Substitutions in an antibody Fv modelled against a Rothia DUF488 family protein

Target, a DUF488 family protein from Rothia: MAEYNLYGFGYEGKTAEELIATLKNYEIATLVDVRLTPISRKKGLSKTKLAIAIEATGMTYLHRPALGNPKDNRAGFSTPYTTEWAVARHNFEQVLENENAVQALEEIHQLLEHGNVGLLCFEANTKCCHRDVIMTKIGSNATPLLQLA

Starting Fv, numbered sequentially along each chain: VH: DVQLQESGPSLVKPSQTLSLTCSVTGDSIADDSWSWIRKFPGNRLEYMGFVYTEELINYNPSLKSRISITRDTSKNQYYLDLNSVTTEDTATYYCANMEYGYWGQGTLVTVSA VL: DIVLTQSPATLSVTPGNSVSLSCRASQSVFDLLHWYQQKSHESPRLLIKYATESMSGIPSRFSGSGSGTDFTLSINSVETEDFGMYFCQQNRRGRYTFGGGTKLEIK

Computed backbone of the complex, before any changes:
Amino acid sequence: MAEYNLYGFGYEGKTAEELIATLKNYEIATLVDVRLTPISRKKGLSKTKLAIAIEATGMTYLHRPALGNPKDNRAGFSTPYTTEWAVARHNFEQVLENENAVQALEEIHQLLEHGNVGLLCFEANTKCCHRDVIMTKIGSNATPLLQLA
Amino acid sequence: DVQLQESGPSLVKPSQTLSLTCSVTGDSIADDSWSWIRKFPGNRLEYMGFVYTEELINYNPSLKSRISITRDTSKNQYYLDLNSVTTEDTATYYCANMEYGYWGQGTLVTVSA
Amino acid sequence: DIVLTQSPATLSVTPGNSVSLSCRASQSVFDLLHWYQQKSHESPRLLIKYATESMSGIPSRFSGSGSGTDFTLSINSVETEDFGMYFCQQNRRGRYTFGGGTKLEIK
Repeated sequence: MAEYNLYGFGYEGKTAEELIATLKNYEIATLVDVRLTPISRKKGLSKTKLAIAIEATGMTYLHRPALGNPKDNRAGFSTPYTTEWAVARHNFEQVLENENAVQALEEIHQLLEHGNVGLLCFEANTKCCHRDVIMTKIGSNATPLLQLA
Repeated sequence: DVQLQESGPSLVKPSQTLSLTCSVTGDSIADDSWSWIRKFPGNRLEYMGFVYTEELINYNPSLKSRISITRDTSKNQYYLDLNSVTTEDTATYYCANMEYGYWGQGTLVTVSA
Repeated sequence: DIVLTQSPATLSVTPGNSVSLSCRASQSVFDLLHWYQQKSHESPRLLIKYATESMSGIPSRFSGSGSGTDFTLSINSVETEDFGMYFCQQNRRGRYTFGGGTKLEIK
């Protein structure tokens, strides 16, 4: 049976308006912000401003810092398919075993029963972002996920 | 300090348009969300909508056919227009920024012949 | 349309005692549930955001808990200034609704 899809979104190189237009185009029902600290100098991309803009379109915005990547683990994601990258992904897989992270992953599974879900972080390239690890973990029992910029 | 103040008529006749202004001081209304909420007799609160930009406006679906929320960033004001009012629209009207918890003191509007 | 049902409608308490106010949602609102206090002749005052996050300047005797459909506002050692109306509010899908309120009054 076909189910709803999990998509990844990065806002690198995009305005808030461009991001929102993309989310509408993919019929996202719920945007899950997986930034540990959702602070941005880009207009409209801080947690508060983004939540407002998302709500104006009839979508739901959730912030789940339990799915966030610790600051000291971020540098390894910048060069995909290196040893450092593999280590950073492994470290983040251990973060996902935390009780609060497990609960957030289960919440995403339940959301996918009712609509498309987007994961939001900064990097345009999904391989450079911890959202790829989240999408892989959720997708281990599901249809392959689409990467979106 | 950010302050919000509602202004407009306290009495409106049925079938007319209720028009209110919220004046904001202490911060710019640009790039933020600005709401209207009303409180009916009997303490029931109803969210009416918000304006964020001219393209990003959120209305309570039950009011969508009669409501307009607009803003003027040069005057640092935003507005409520509610068309075709009835006595059931009698309420205290608040302007607010819901994210920071800034509320005006409220203005009672009575709809009566 | 998500209905928030607050119980009890009225809660009488002697100052110094602790109370819990209930808010139930007709469907999950995740943690998108917020608590307000409104005293007579005052504007609503935001106490708690996102079910559990206290606003700056709110006394520590106020705390929120719950997620999904069942939420609680707890007030430890109620003070006379706490009497008034309490409302929950949710914003799932940008559809803001309020509960019917709980009146907290002196016993």

All structures and binding outcomes described here are computed predictions, and none has been measured.

(1) The first step combines VH S33A with VL N91Q. In the starting design, which is the initial baseline, VH Ser33 rests against target Ile52 and VL Asn91 hydrogen-bonds to target Glu55. The pair is predicted to be damaging and is not kept. The variant cannot be placed reliably, so its contacts are unknown. The extra methylene of glutamine may misalign the amide with Glu55, although neither substitution is tested alone.

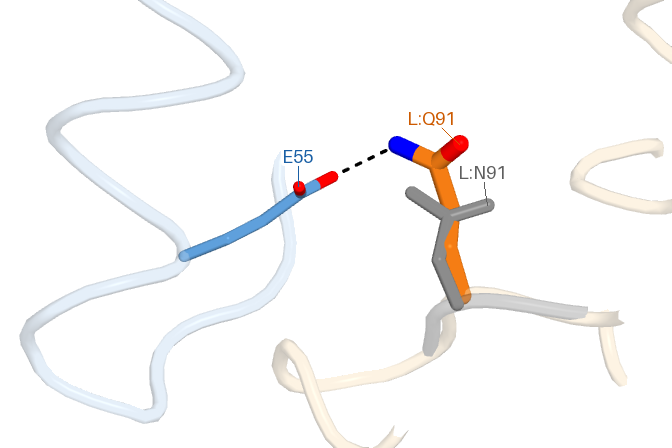
VL N91Q beside target Glu55, with the old side chain in gray, the new one in orange and the target residue in blue. Dashes in these pictures mark polar contacts in a single prediction; only those that persist from model to model count as bonds in the text.

(2) VH D32F replaces an aspartate that forms a salt bridge with target Lys49, and VL L32W enlarges a leucine lying against target Leu62. The variant underperforms by a wide margin in silico, leaving the baseline unchanged. No dependable binding mode emerges. Phenylalanine cannot pair with the lysine's charge, and tryptophan may be too large for the space beside Leu62.

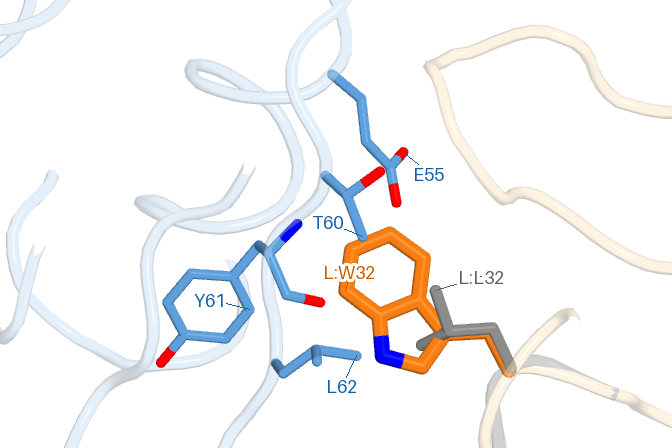
VL L32W superimposed on the baseline pose, with target Glu55, Thr60, Tyr61 and Leu62.

(3) VL F30G and VL D31W alter neighbours in CDR-L1, where Phe30 covers target Thr60, Leu62, Glu107 and Leu111, and Asp31 pairs with target Arg64. The modelled interface deteriorates sharply, and the pair is dropped. The new arrangement is uncertain, but removing a broad aromatic surface together with a complementary charge plausibly costs this loop its hold.

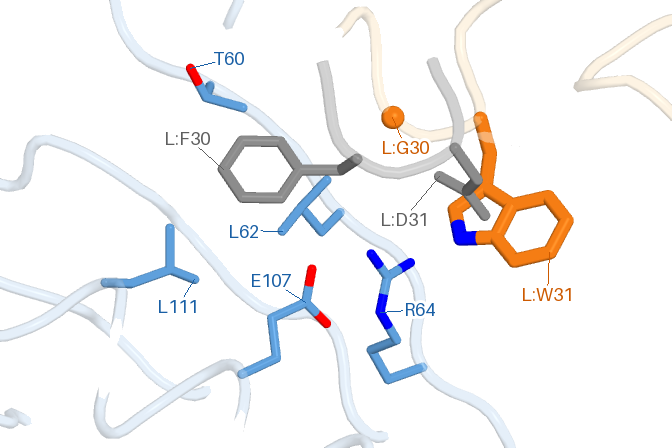
VL F30G and D31W with target Thr60, Leu62, Arg64, Glu107 and Leu111.

(4) VH I57P and VL D31P introduce prolines in place of an isoleucine that grazes target Ala56 and the aspartate paired with target Arg64. The step is predicted to diminish binding greatly and is discarded. Its contacts cannot be assigned. Proline lacks the charge for the salt bridge, and its restricted backbone could distort either loop.

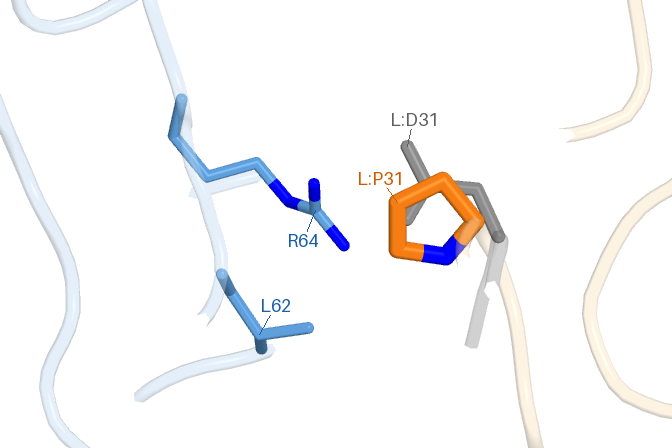
VL D31P superimposed on the baseline pose, with target Leu62 and Arg64.

(5) VH F50M changes a ring that lies across target Ile52, Glu55 and Ala56, while VL N91L changes the amide bonded to Glu55. Together they are predicted to be severely damaging, so the baseline stands. The model settles on no clear orientation. Flexible methionine may cover the target helix less well than a flat ring, and leucine offers the glutamate no side-chain hydrogen bond.

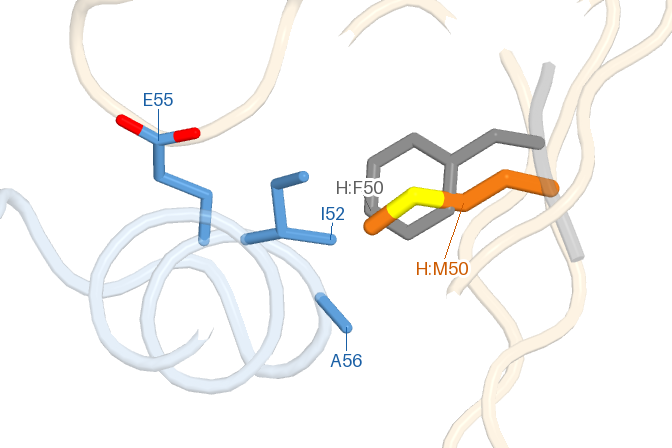
VH F50M with target Ile52, Glu55 and Ala56.

(6) Two leucines become phenylalanines in VH L56F and VL L32F. The former contacts target Ala56 and the latter target Leu62. In silico, this variant greatly underperforms the baseline and is set aside. It yields no trustworthy structure of the complex. Since both positions remain hydrophobic, size or shape is the likelier difficulty, at either site or both.

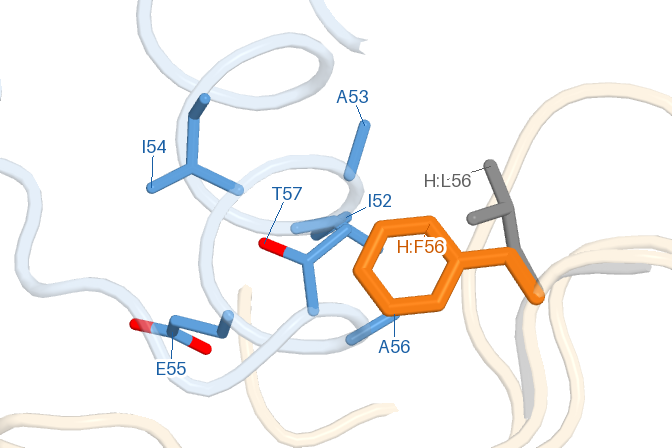
VH L56F superimposed on the baseline pose, with target residues Ile52 to Thr57.

(7) VH S33K and VH E99G replace residues that both touch target Ile52. VH Glu99 also meets target Thr48 and lies near the similarly charged target Glu55. A large deterioration of the modelled interface follows, and neither substitution is retained. The resulting contacts are unresolved. Any relief of charge repulsion may be outweighed by crowding from the long lysine or by the packing that glycine gives up.

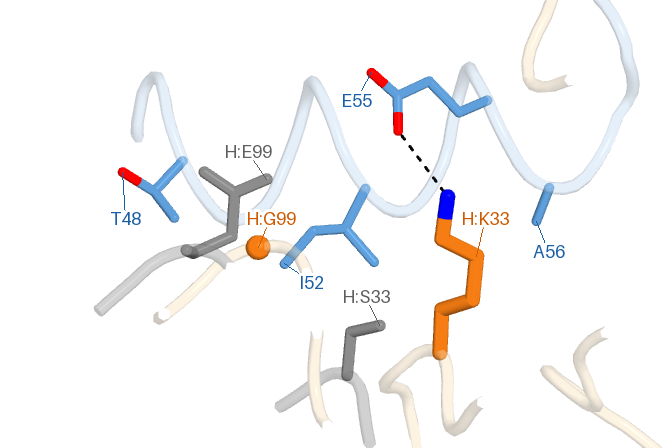
VH S33K and E99G with target Thr48, Ile52, Glu55 and Ala56.

(8) In CDR-L3, VL R92N and VL G94V affect residues with only glancing contacts, Arg92 with target Thr60 and Gly94 with target Glu55 and Met59. The combination is predicted to be highly damaging and is rejected. No reliable complex is obtained, and the sparse original contacts do not explain the loss. The loop may need a backbone conformation that glycine adopts more readily than valine.

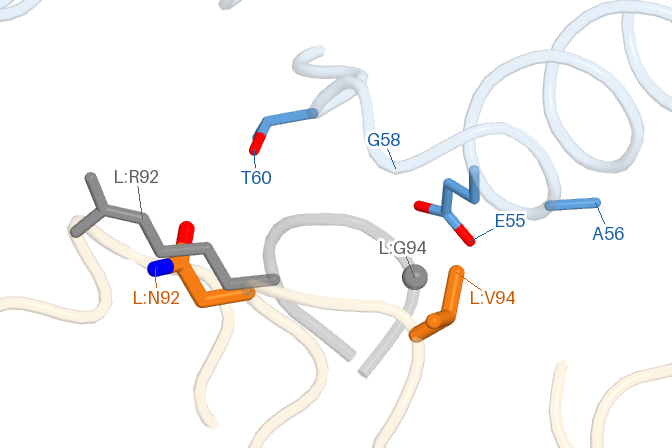
VL R92N and G94V with target Glu55, Ala56, Gly58 and Thr60.

(9) VL L32T places a small polar residue where leucine meets target Leu62, and VL R93N replaces an arginine linked to target Thr60 by a backbone hydrogen bond. The variant underperforms heavily in silico and is not carried forward. Its position on the target is ill defined. Threonine probably supplies less hydrophobic contact, whereas a backbone bond could in principle survive a change of side chain.

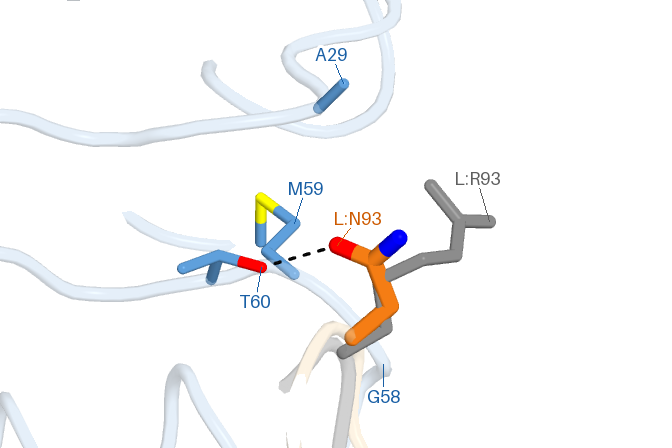
VL R93N with target Ala29, Gly58, Met59 and Thr60.

(10) VL L32P and VL G94Y revisit the leucine beside target Leu62 and the glycine that skims target Glu55 and Met59. Binding is predicted to diminish steeply, so the starting design remains the baseline. The variant has no convincing placement. Proline may reshape CDR-L1, and a tyrosine ring may not fit where glycine approaches the target.

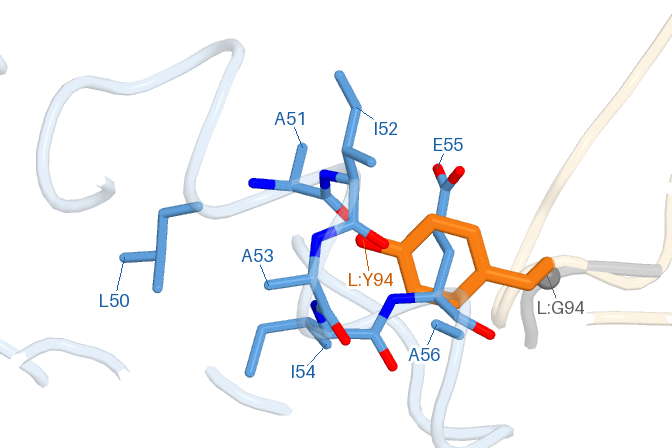
VL G94Y superimposed on the baseline pose, with target residues Leu50 to Ala56.

(11) VH S33A is now paired with VL Y96R. The serine sits against target Ile52, while the tyrosine lies against target Glu55 and hydrogen-bonds to it. This step is predicted to be advantageous, and both substitutions enter the baseline. VH Ala33 preserves the Ile52 contact, and VL Arg96 stays against Glu55 while forming a salt bridge with it. Charge pairing is a likely source of the gain, though a methyl group may also suit the nonpolar isoleucine better than serine does. Because alanine is accommodated here, VL N91Q becomes the likelier liability in step 1.

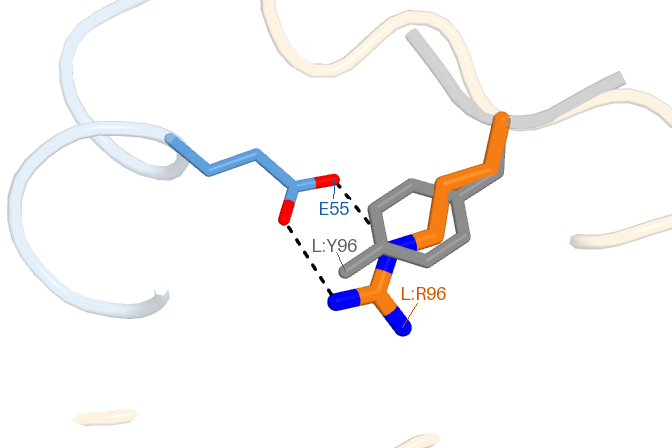
VL Y96R with target Glu55.

(12) VH N58W and VL G94R enlarge residues that, in the new baseline, only brush the target: the asparagine at Glu55 and Ala56, the glycine at Glu55 and Met59. The modelled interface deteriorates greatly, and the pair is discarded. No new contacts can be trusted. Crowding is a reasonable inference, consistent with steps 8 and 10, although VL Gly94 is always changed alongside another residue.

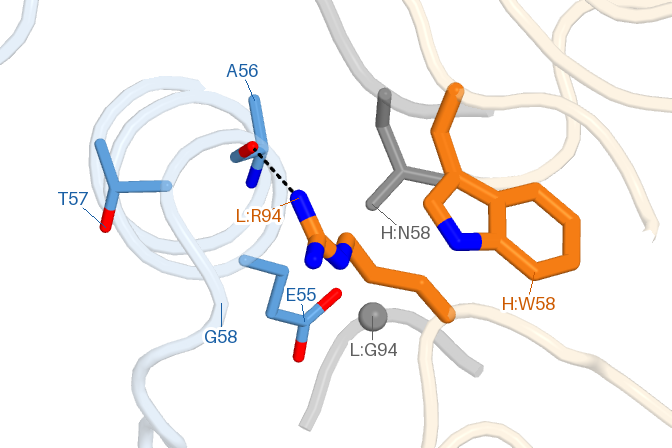
VH N58W and VL G94R with target Glu55, Ala56, Thr57 and Gly58.

(13) VH I57F alters a marginal contact with target Ala56, and VL L32E puts a carboxylate in place of the leucine touching target Leu62. The variant is predicted to bind far more weakly than the baseline, which is retained. Its binding geometry is undetermined. Burying a charge against leucine would be costly, and the earlier variants also fit a preference for a medium aliphatic side chain at VL position 32, without isolating it.

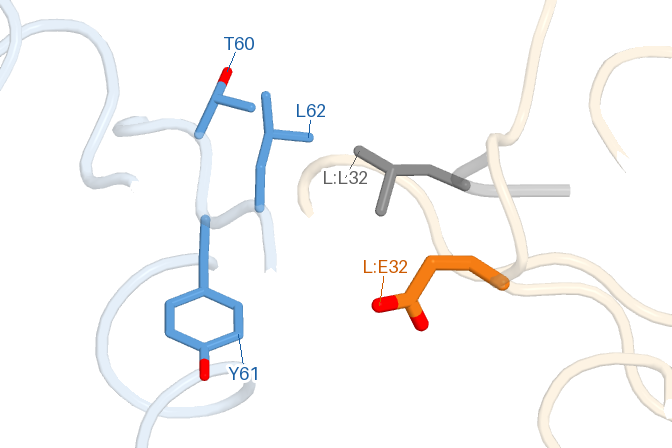
VL L32E with target Thr60, Tyr61 and Leu62.

(14) VH D32Y replaces the aspartate paired with target Lys49, and VH F50L replaces the ring spanning target Ile52, Glu55 and Ala56. The result underperforms in silico and is not adopted. VH Tyr32 lies against Lys49 without a salt bridge, while VH Leu50 only just reaches Ile52. VH Asn58 gains contact with Ala56 as VH Leu56 loses it, and VL Asn91 no longer packs against Glu55. Thinner coverage of the helix, the missing charge pair or both could be responsible.

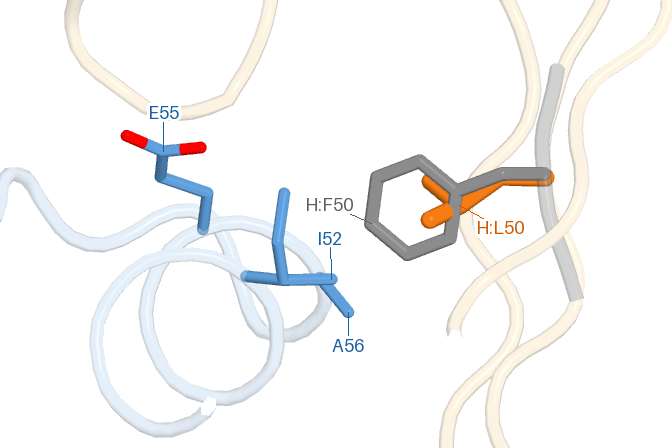
VH F50L with target Ile52, Glu55 and Ala56.

(15) VH I57T changes the isoleucine at the edge of target Ala56, while VL R96Y restores tyrosine where arginine forms a salt bridge with target Glu55. The step is predicted to diminish binding, and the baseline keeps its arginine. VH Thr57 remains peripheral, and VL Tyr96 again touches and hydrogen-bonds to Glu55. VH Asp31 gains packing against target Lys49, but VL Asn91 loses its packing against Glu55, and VH Glu99 leaves both target Ile52 and the like charge of Glu55. With VH Ala33 still present, this supports a benefit from the salt bridge, although the threonine may also contribute to the loss.

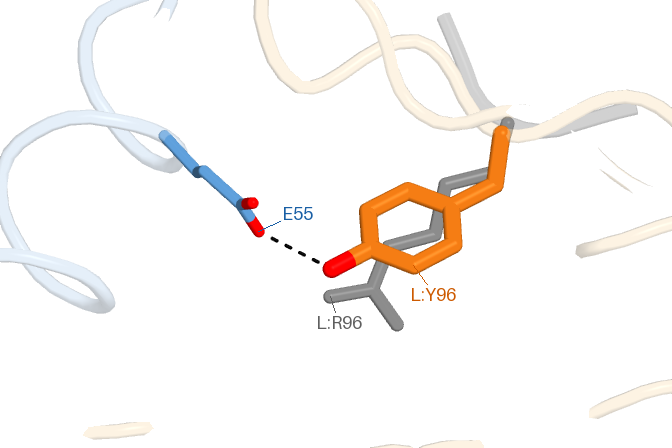
VL R96Y with target Glu55.

(16) VH F50R and VH L56A both lie in CDR-H2, where the phenylalanine contacts target Ile52, Glu55 and Ala56 and the leucine also meets that alanine. The modelled interface deteriorates, and both are dropped. Each new side chain merely grazes its predecessor's partners. VH Tyr52 picks up target Ala56, but contacts are lost between VH Ala33 and target Ile52 and between VH Glu99 and target Thr48, as is the backbone hydrogen bond between VH Asp31 and target Lys49. This largely nonpolar helix face appears to favor hydrophobic coverage over another positive charge.

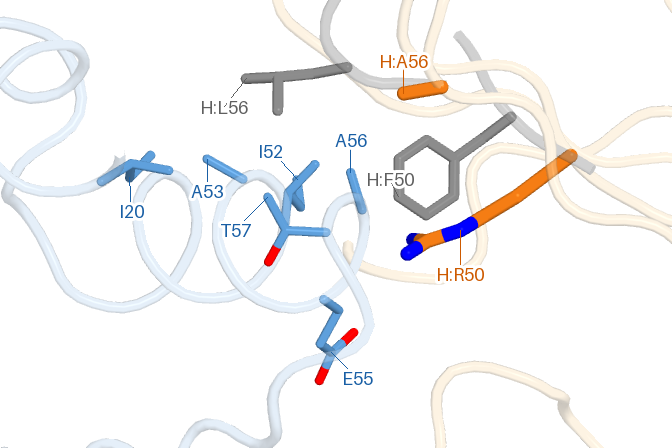
VH F50R and L56A with target Ile20, Ile52, Ala53, Glu55, Ala56 and Thr57.

(17) VH Y100K and VL Y50L replace tyrosines that rest against target Thr48 and Lys47, respectively. The pair is predicted to boost binding and is carried forward. VH Lys100 makes no persistent target contact, and VL Leu50 only brushes Lys47. These contacts do not explain the gain. Removing bulky rings might let the rest of the interface settle better, but neither substitution can be credited individually.

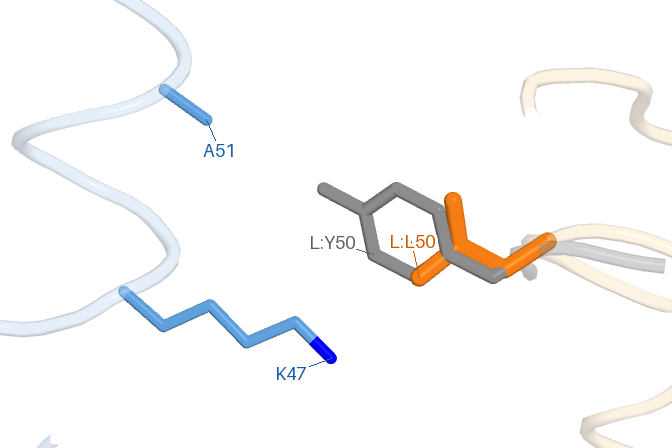
VL Y50L with target Lys47 and Ala51.

The best design overall comes from step 17 and carries VH S33A and Y100K with VL Y50L and Y96R. It far outperforms the starting design in silico, and its interface is predicted with moderate confidence.

Final Fv: VH: DVQLQESGPSLVKPSQTLSLTCSVTGDSIADDAWSWIRKFPGNRLEYMGFVYTEELINYNPSLKSRISITRDTSKNQYYLDLNSVTTEDTATYYCANMEKGYWGQGTLVTVSA VL: DIVLTQSPATLSVTPGNSVSLSCRASQSVFDLLHWYQQKSHESPRLLIKLATESMSGIPSRFSGSGSGTDFTLSINSVETEDFGMYFCQQNRRGRRTFGGGTKLEIK

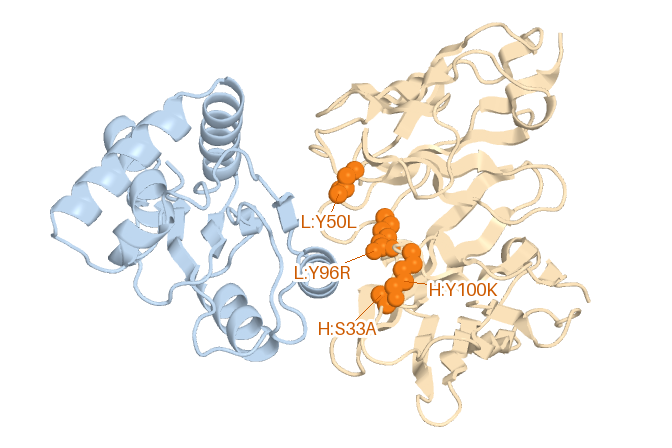
The final complex, with the target in pale blue, the Fv in pale orange and side chains that differ from the start as orange spheres.

Against this target, the predictions favor nonpolar coverage of the helix face bearing Ile52, Ala53 and Ala56: a small residue at VH 33, aromatic rings at VH 50 and 52, and leucine at VH 56. Target Glu55 is best served by arginine at VL 96 alongside the hydrogen-bonding amide of VL Asn91. Along the target strand, the favored design sets VL Phe30 against Thr60, Leu62 and nearby Leu111, places VL Leu32 against Leu62, and keeps a backbone hydrogen bond between VL Arg93 and Thr60. Acidic residues meet the target's basic ones, VH Asp31 pairing with Lys43 and VL Asp31 with Arg64. VH Asp32 is retained, although its salt bridge is not among the final contacts, and the tyrosines at VH 100 and VL 50 appear dispensable.

The predictions disfavor removing the rings at VH 50 or VL 30, replacing VL Asp31 or Asn91, adding a side chain at VL Gly94, and putting aromatic, polar, acidic or proline residues at VL 32. Because every step changes two residues, these preferences for individual positions remain inferences.